Engineer: The target is a lipoprotein from Micrococcaceae, possibly just one domain of it: MKTRSSAPSTHRPGIHLIAGLSALGLAAGLLTGCSNKDPDEGLCEEATKALESVGLDNGNDIPNLEKAEKVSQLGEGFVDAAEKYDDSEYAEPIEVVGKMAVTSAKLDQDRENQELQAELYNLSQQAAQPELGEKAKKFAENCPAFDED

The starting design is an 86-residue minibinder: NEAFFYAAFLNSLLKFFQENRKGDKETKEGILRLLKQAKEDFIKMFKAVNSDDDDDDVASASLLLFSMLYAINVFIKILEEEIEED

Computed backbone of the complex, before any changes:
């Protein structure tokens, strides 16, 4: 039975309005490696894999990504990591970062799309919250691939 | 710190742009100048690590700050295209 959570209907409207719930690269919610891990450690591991998938080994190199496809791929990896380890206290900032990356990349390829413009503005409002920024900083301090020194 | 202050400032500029989508060309050009200036200040504050190329438009920053910079670049392109069509 391969029922995706296909009821994008009205019962629990979530932040999943970003259309591209592309099931393609993320076919399974039964990912490996999550048995007995601290969710913060699991999140760090998966976010690091997302960096590696676009050819980076350090978060400080993210600004060097120039192609929308790579930015989107990284963002999808961050969203997936955050969804997999949603009990991590750092999942929220990683999810926001990932959604901003995906939404920005989509908007760069469809610039007149006012829904994407509004969503990106909404995400940027979240990213400007001091509490979220503090969580993102602590995540980076505790995840070697994202330590900014 | 200062980085999140600039993020809040950039977000305020984006809000002003969204509220003035039907504004005249002069208003849009003013917003564009402010966005470009804020982008330059943002990059200087978070200069990329040691790029020898000197063509870095992207500052090395925390995850959230990088995402904000990428988003602002897309909005700058959008605003430039709207001004050009007017």
């Amino acid at each position: 039975m391969k029922t995706r959570s296909s009821a994008p209907s009205t019962h629990r409207p979530g932040i999943h309005l970003i259309a591209g719930l592309s099931a393609l690269g993320l076919a399974a919610g039964l990912l490996t490696g999550c048995s007995n891990k601290d969710p913060d450690e699991g999140l760090c591991e998966e976010a690091t894999k997302a960096l590696e998938s676009v050819g980076l080994d350090n978060g400080n190199d993210i600004p060097n990504l120039e192609k929308a496809e790579k930015v989107s791929q990284l963002g999808e990896g961050f969203v997936d990591a955050a969804e997999k380890y949603d009990d991590s206290e750092y999942a929220e900032p990683i999810e926001v970062v990932g959604k901003m990356a995906v939404t920005s990349a989509k908007l760069d390829q469809d610039r007149e799309n006012q829904e994407l413009q509004a969503e990106l503005y909404n995400l940027s409002q979240q990213a400007a919250q001091p509490e979220l920024g503090e969580k993102a900083k602590k995540f980076a301090e505790n995840c070697p691939a994202f330590d900014e020194d | 710190n200062e980085a999140f202050f600039y993020a809040a400032f950039l977000n305020s500029l984006l809000k002003f742009f969204q509220e003035n989508r039907k504004g005249d060309k002069e208003t849009k050009e003013g917003i564009l100048r402010l966005l470009k200036q804020a982008k330059e200040d943002f990059i200087k504050m978070f200069k990329a690590v040691n790029s020898d190329d000197d063509d870095d438009d992207v500052a090395s920053a925390s995850l959230l700050l990088f995402s904000m910079l990428y988003a602002i670049n897309v909005f700058i392109k959008i605003l430039e295209e709207e001004i050009e069509e007017d």

Where do they meet?

Analyst: The site is mostly helical. The binder's helix 3 runs from a hydrophobic patch around target V97 and F139, past M100 and L120, to the charged D108 and R111. Its helix 1 lies beside target Y121 and Q125. The structures and binding effects here, however plausible, are computed and not measured.

Engineer: Would a variant with binder substitutions F4Y and F75E bind less well than the start?

Analyst: Yes, far less well by prediction, with no reliable placement on the target. F4 in helix 1 has no stable contact, but F75 in helix 3 rests against target Q117 and L120. A charge beside that leucine is the likelier problem, though neither substitution is tested alone.

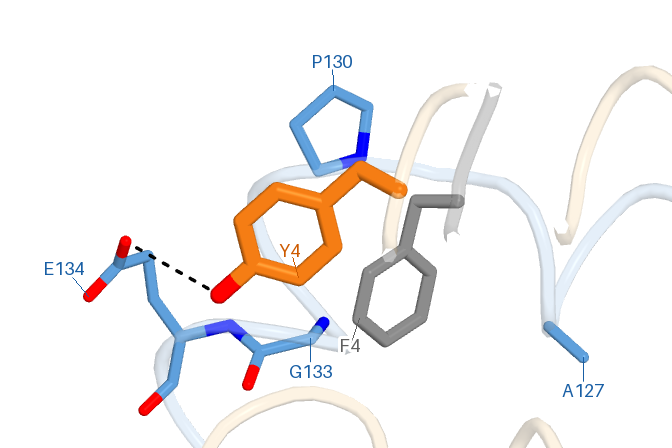
F4Y near target A127, P130, G133 and E134, with the old side chain gray, the new one orange and target residues blue. Throughout, dashed lines are the polar contacts of just the one model drawn; the text follows the consensus of the predictions, so the two can differ.

Engineer: Predict the outcome of N11T with A71L.

Analyst: Complex formation is predicted to be strongly disfavoured, and no dependable pose emerges. Binder N11 hydrogen-bonds to target S124 and the Q125 backbone, while A71 sits against target L120. Threonine may fall short of those partners, or leucine may crowd a spot that fits alanine.

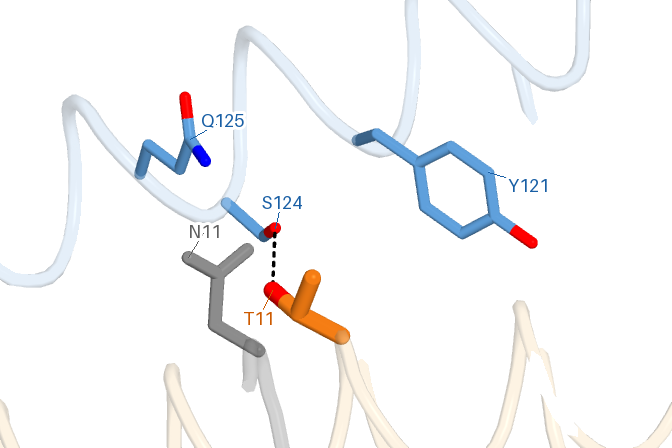
N11T with target Y121, S124 and Q125.

Engineer: Does L63I make this a weaker binder?

Analyst: No, predicted binding is about unchanged. At the start of helix 3, isoleucine keeps leucine's contacts with target V97, F139 and F146 but loses F78, while binder F46 picks up target I62. This greasy patch seems to accept either shape.

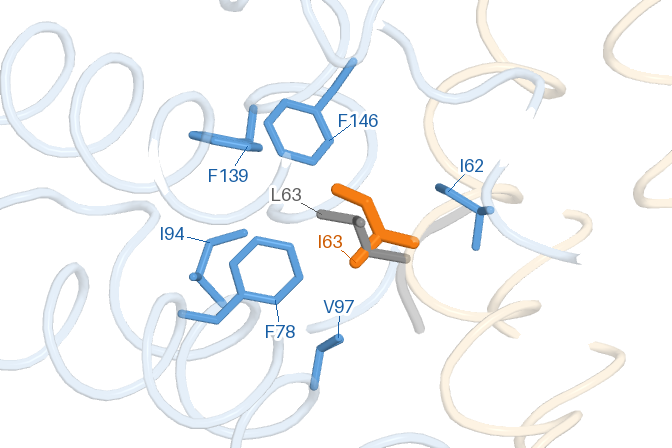
L63I among target F78, V97, F139 and F146.

Engineer: Is A59L deleterious to binding?

Analyst: No, it is predicted to be neutral. This loop alanine has no lasting contact, whereas leucine reaches target N60, F146 and D147. Binder Y70 also meets target I62, but binder D57 approaches the like-charged target E141, perhaps offsetting the gains. The starting design stays.

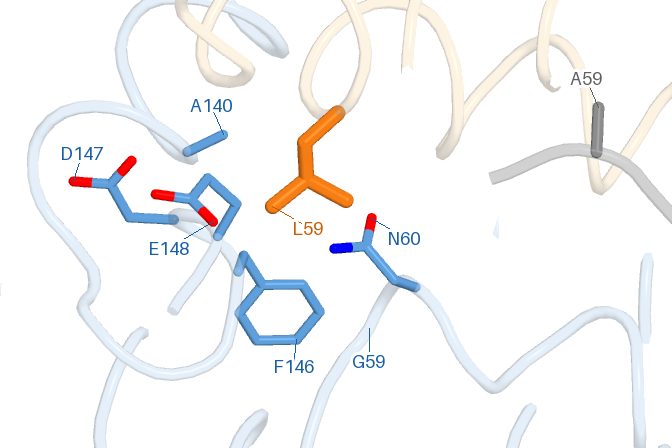
A59L near target N60, F146 and D147, with the old binder laid onto the new pose.

Engineer: Evaluate F4Y, A71L and V74H together against the best design so far.

Analyst: The variant probably underperforms it by a wide margin, and its position on the target is uncertain. Binder V74 nestles among target S104, L107 and D108, one turn from A71 and its partner L120. Enlarging both may prop helix 3 away, although F4Y cannot be excluded.

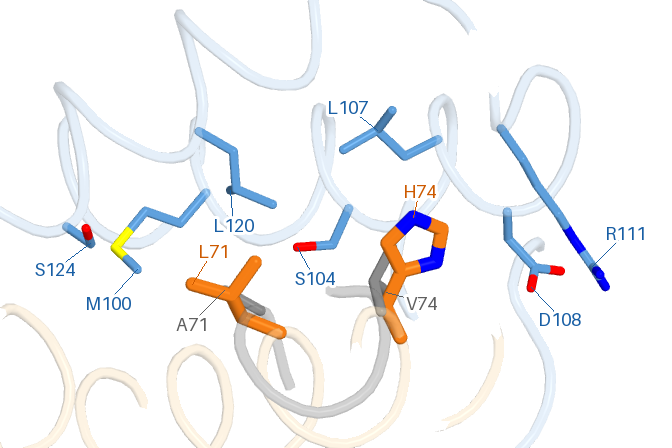
V74H and A71L with target S104, L107, D108 and L120.

Engineer: Does the K77D variant bind more tightly?

Analyst: No, predicted binding is much weaker, with no trustworthy pose. Binder K77 in helix 3 forms a salt bridge with target D108 and leans against R111 despite their like charges. Aspartate might seem to suit R111, but it is short and would repel D108. That suggests the lysine's bridge and reach matter more.

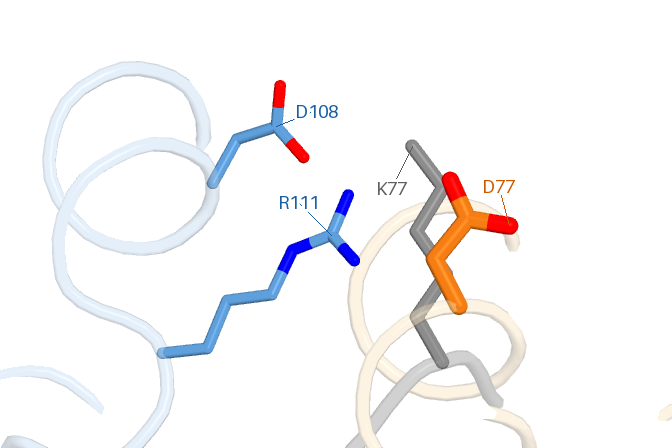
K77D beside target D108 and R111.

Engineer: Would a variant with R21K, L79A and D86A bind less well?

Analyst: No, about as well, by prediction. In a binder loop, R21 hydrogen-bonds to target Q117, whereas lysine only grazes Q114 and Q117. Binder positions 79 and 86 make no stable contact before or after. The hydrogen bond looks dispensable, but with no gain, nothing is carried forward.

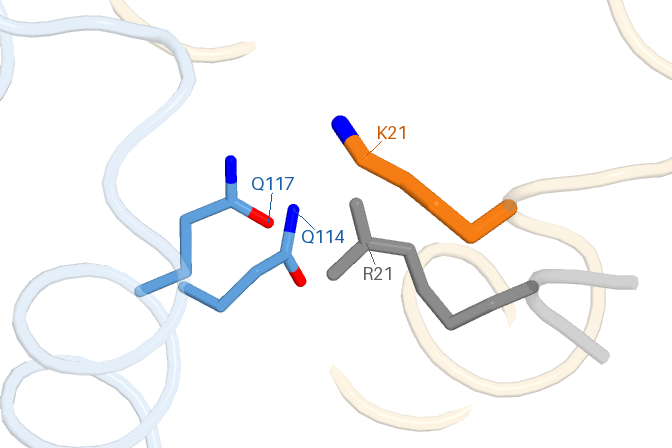
R21K near target Q114 and Q117.

Engineer: Predict what K15F does to complex formation.

Analyst: It is predicted to leave it essentially unaffected. Binder K15 in helix 1 lies against target Y121, and phenylalanine only brushes that ring. An aromatic side chain needs suitable geometry to stack, which this position may not offer.

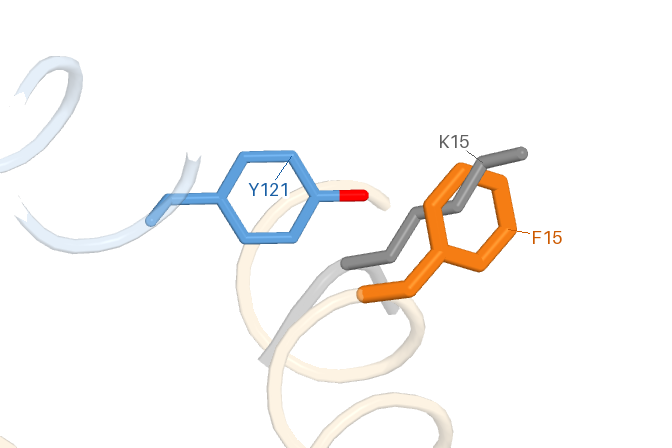
K15F beside target Y121.

Engineer: Do Y70S, V74Y and K77L together weaken the binder?

Analyst: Yes, greatly, according to the prediction, which finds no settled pose. All lie on helix 3. Serine gives up the ring that touches target V71, tyrosine adds bulk between target S104, L107 and D108, and leucine cannot form the D108 salt bridge. Any of these could be responsible.

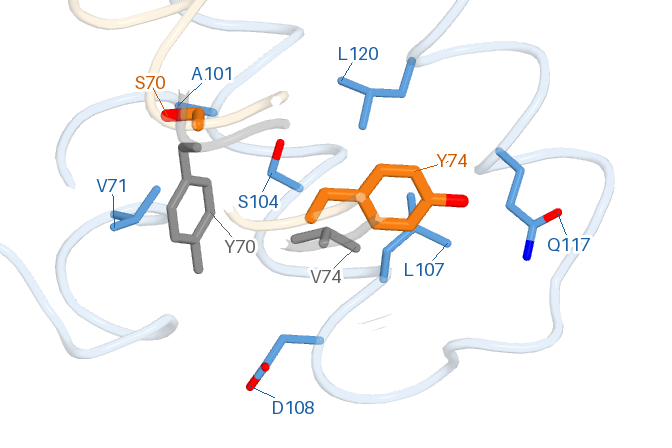
V74Y and Y70S with target V71, S104, L107 and D108.

Engineer: Is A7T with A59P deleterious?

Analyst: No, the pair is predicted to be advantageous, and both carry forward. In helix 1, A7 only skims target A128, whereas threonine sits against A127 and A128. Binder N11, Q18 and Y70 gain contacts with target A128, Y121 and I62, respectively. P59 has no stable contact but might stiffen its loop, so the credit cannot be divided.

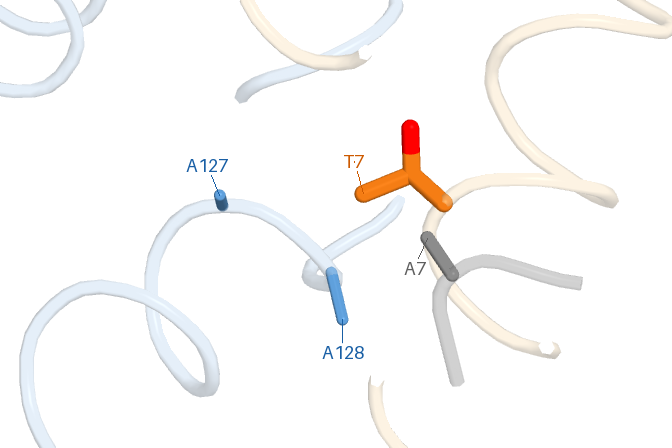
A7T with target A127 and A128.

Engineer: How does Q18M compare with the best design so far?

Analyst: It probably outperforms it, and M18 is kept. Both side chains reach from helix 1 to target Y121, but nonpolar methionine plausibly suits the ring better than an amide does. The gain comes even though binder N11 loses its hydrogen bond to target S124 and binder Y70 leaves target I62.

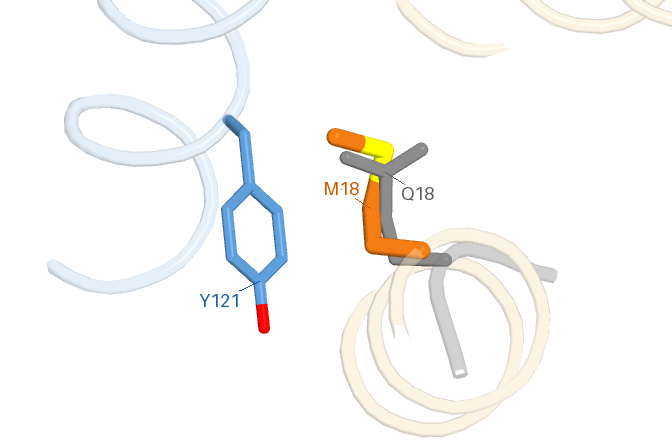
Q18M beside target Y121.

Engineer: Does a variant with P59N, K77L and I78D bind more tightly?

Analyst: No, binding is predicted to be far weaker, and the pose is unresolved. Binder P59 only fringes the target. Replacing K77 again removes the bridge to target D108, while I78D puts a charge where isoleucine meets target L107, R111 and Q117. The helix 3 changes are the likelier causes.

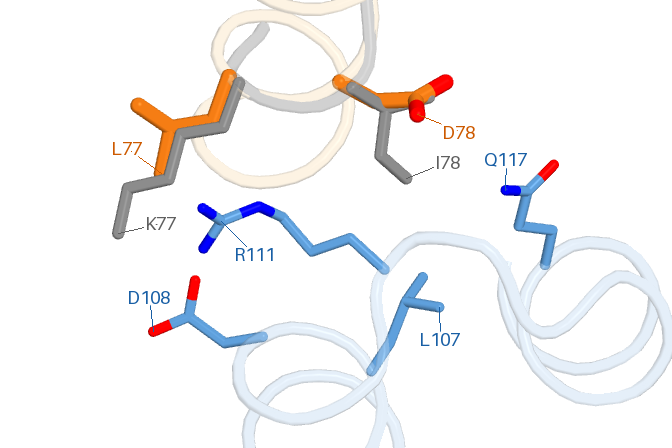
I78D and K77L with target L107, D108, R111 and Q117, the variant laid onto the earlier design's pose.

Engineer: Would V49T with M68I bind less well?

Analyst: Yes, the prediction is far poorer. In helix 2, threonine loses valine's faint touch on target E148. In helix 3, M68 contacts target S124, whereas isoleucine merely grazes M100 and A127. Binder N11 regains its S124 hydrogen bond, to no avail. Methionine's flexible reach may matter, though V49T could contribute.

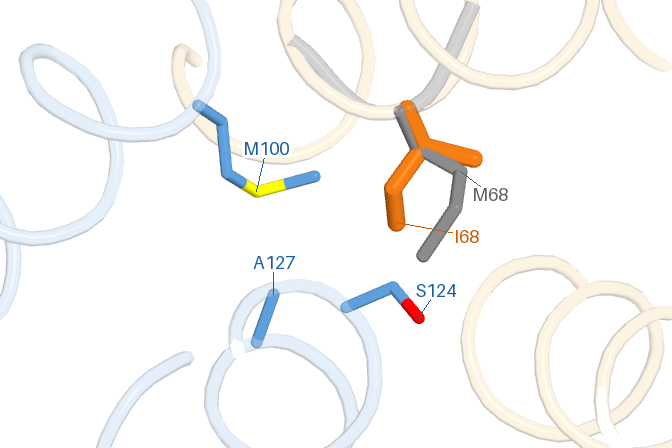
M68I with target M100, S124 and A127.

Engineer: Predict the outcome of L14Y, S62H and E81Q.

Analyst: Complex formation is predicted to be heavily disfavoured, with no credible arrangement. Binder L14 rests against target Y121, loop residue S62 skims target N60, and E81 forms a salt bridge with target R111. The larger rings may crowd the interface, and glutamine removes the charge pairing. These effects cannot be separated.

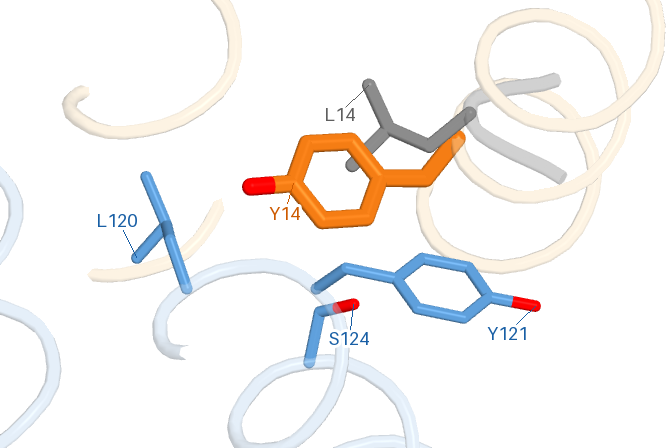
L14Y with target L120, Y121 and S124.

Engineer: Do F4D, S67P and Y70H make it a weaker binder?

Analyst: Yes, much weaker by prediction, and the pose shifts. Binder F4 now contacts target G133 and E134, but aspartate only brushes G133. P67 keeps serine's contacts with target V97 and M100, yet proline may distort helix 3. H70 trades tyrosine's hydrogen bonds to the target's I62 and L65 backbone for one to S104. Binder L64 also loses target A127 and L132. No single cause is isolated.

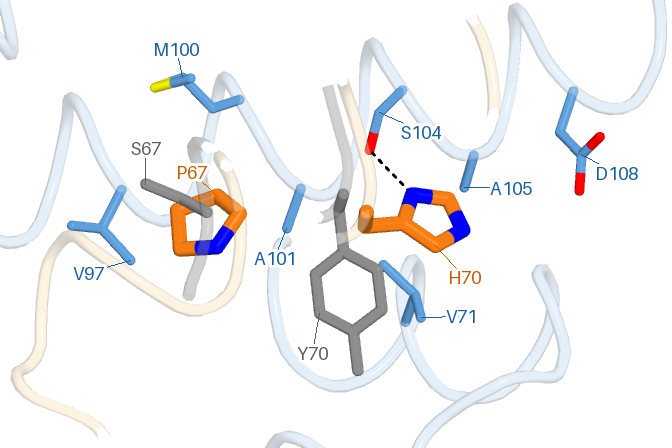
Y70H and S67P with target V71, V97, M100 and S104.

Engineer: Is the combination of T7V, N11H and I78V deleterious?

Analyst: No, it is predicted to be advantageous and becomes the best design so far. Binder V7 keeps the contacts with target A127 and A128. H11 gives up the Q125 backbone hydrogen bond but bonds to target S124 and spreads across Y121, S124, Q125 and A128. Binder V78 retains only target R111, losing L107 and Q117. Histidine's broader fit is a plausible source of the gain, though it is never tested alone.

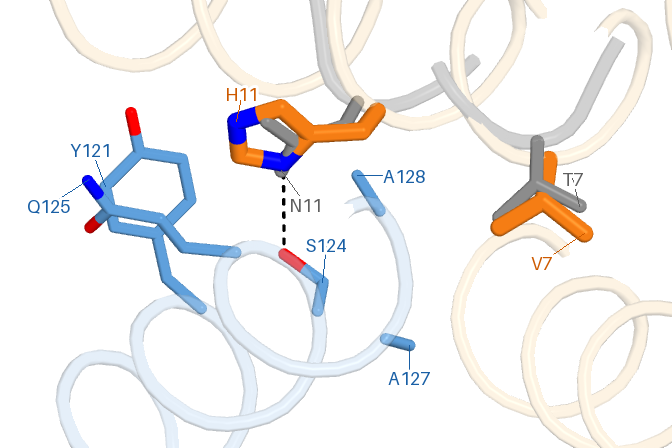
N11H and T7V with target Y121, S124, Q125, A127 and A128.

Engineer: Evaluate Y70F with V78I.

Analyst: The variant probably falls far below the best design so far. Binder I78 recovers target L107 and Q117. F70 contacts target A68, V71, S104 and A105, but without a hydroxyl it loses the hydrogen bonds to the I62 and L65 backbone. Binder L14 also leaves target Y121. Since earlier best designs carry I78, the missing hydroxyl is the stronger suspect.

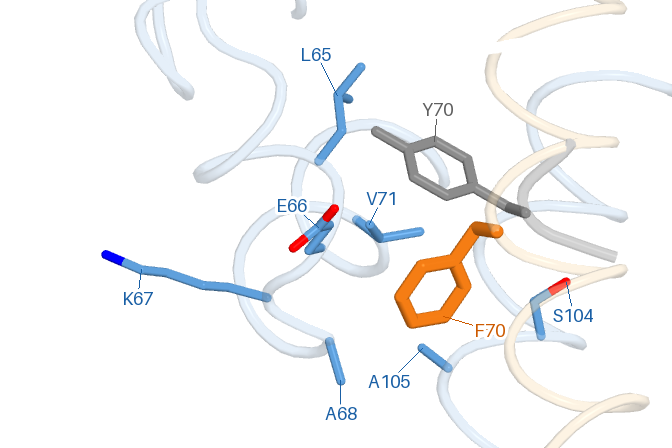
Y70F with target L65, A68, V71, S104 and A105.

Engineer: Which design is best overall?

Analyst: The one differing from the start by A7V, N11H, Q18M, A59P and I78V. It is predicted to bind far better, with a confidently modelled interface: NEAFFYVAFLHSLLKFFMENRKGDKETKEGILRLLKQAKEDFIKMFKAVNSDDDDDDVPSASLLLFSMLYAINVFIKVLEEEIEED

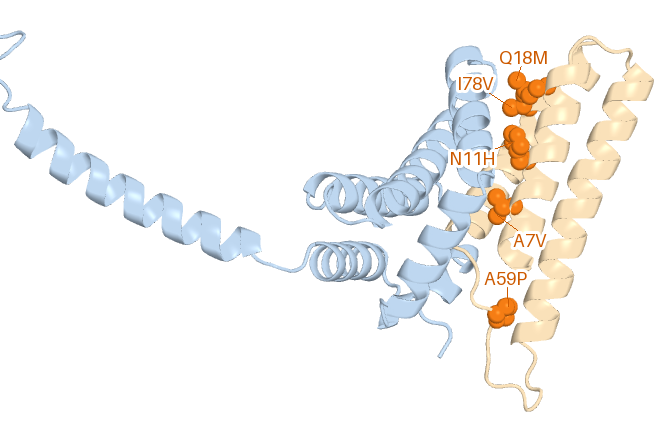
The final complex, with the target pale blue, the binder pale orange and side chains that differ from the start as orange spheres.

Engineer: What does this target want from a binder?

Analyst: The predictions favour a largely conserved helix 3. That means aliphatic side chains at binder 63 and 64 for the patch around target V97, methionine at 68, and tyrosine at 70 to hydrogen-bond to the target backbone. Compact residues suit 67, 71 and 74, and hydrophobic ones suit 75 and 78. Binder K77 and E81 supply opposite charges for target D108 and R111.

On helix 1, they favour valine at 7 against target A127 and A128, histidine at 11 for S124, and L14 and M18 against Y121. Binder positions 15, 21 and 59 look more tolerant.

They argue most directly against aspartate at 77. With less certainty, since these changes come in combinations, they also discourage bulk at 14, 71 or 74, acids at 75 or 78, proline at 67, isoleucine at 68 and losing the Y70 hydroxyl.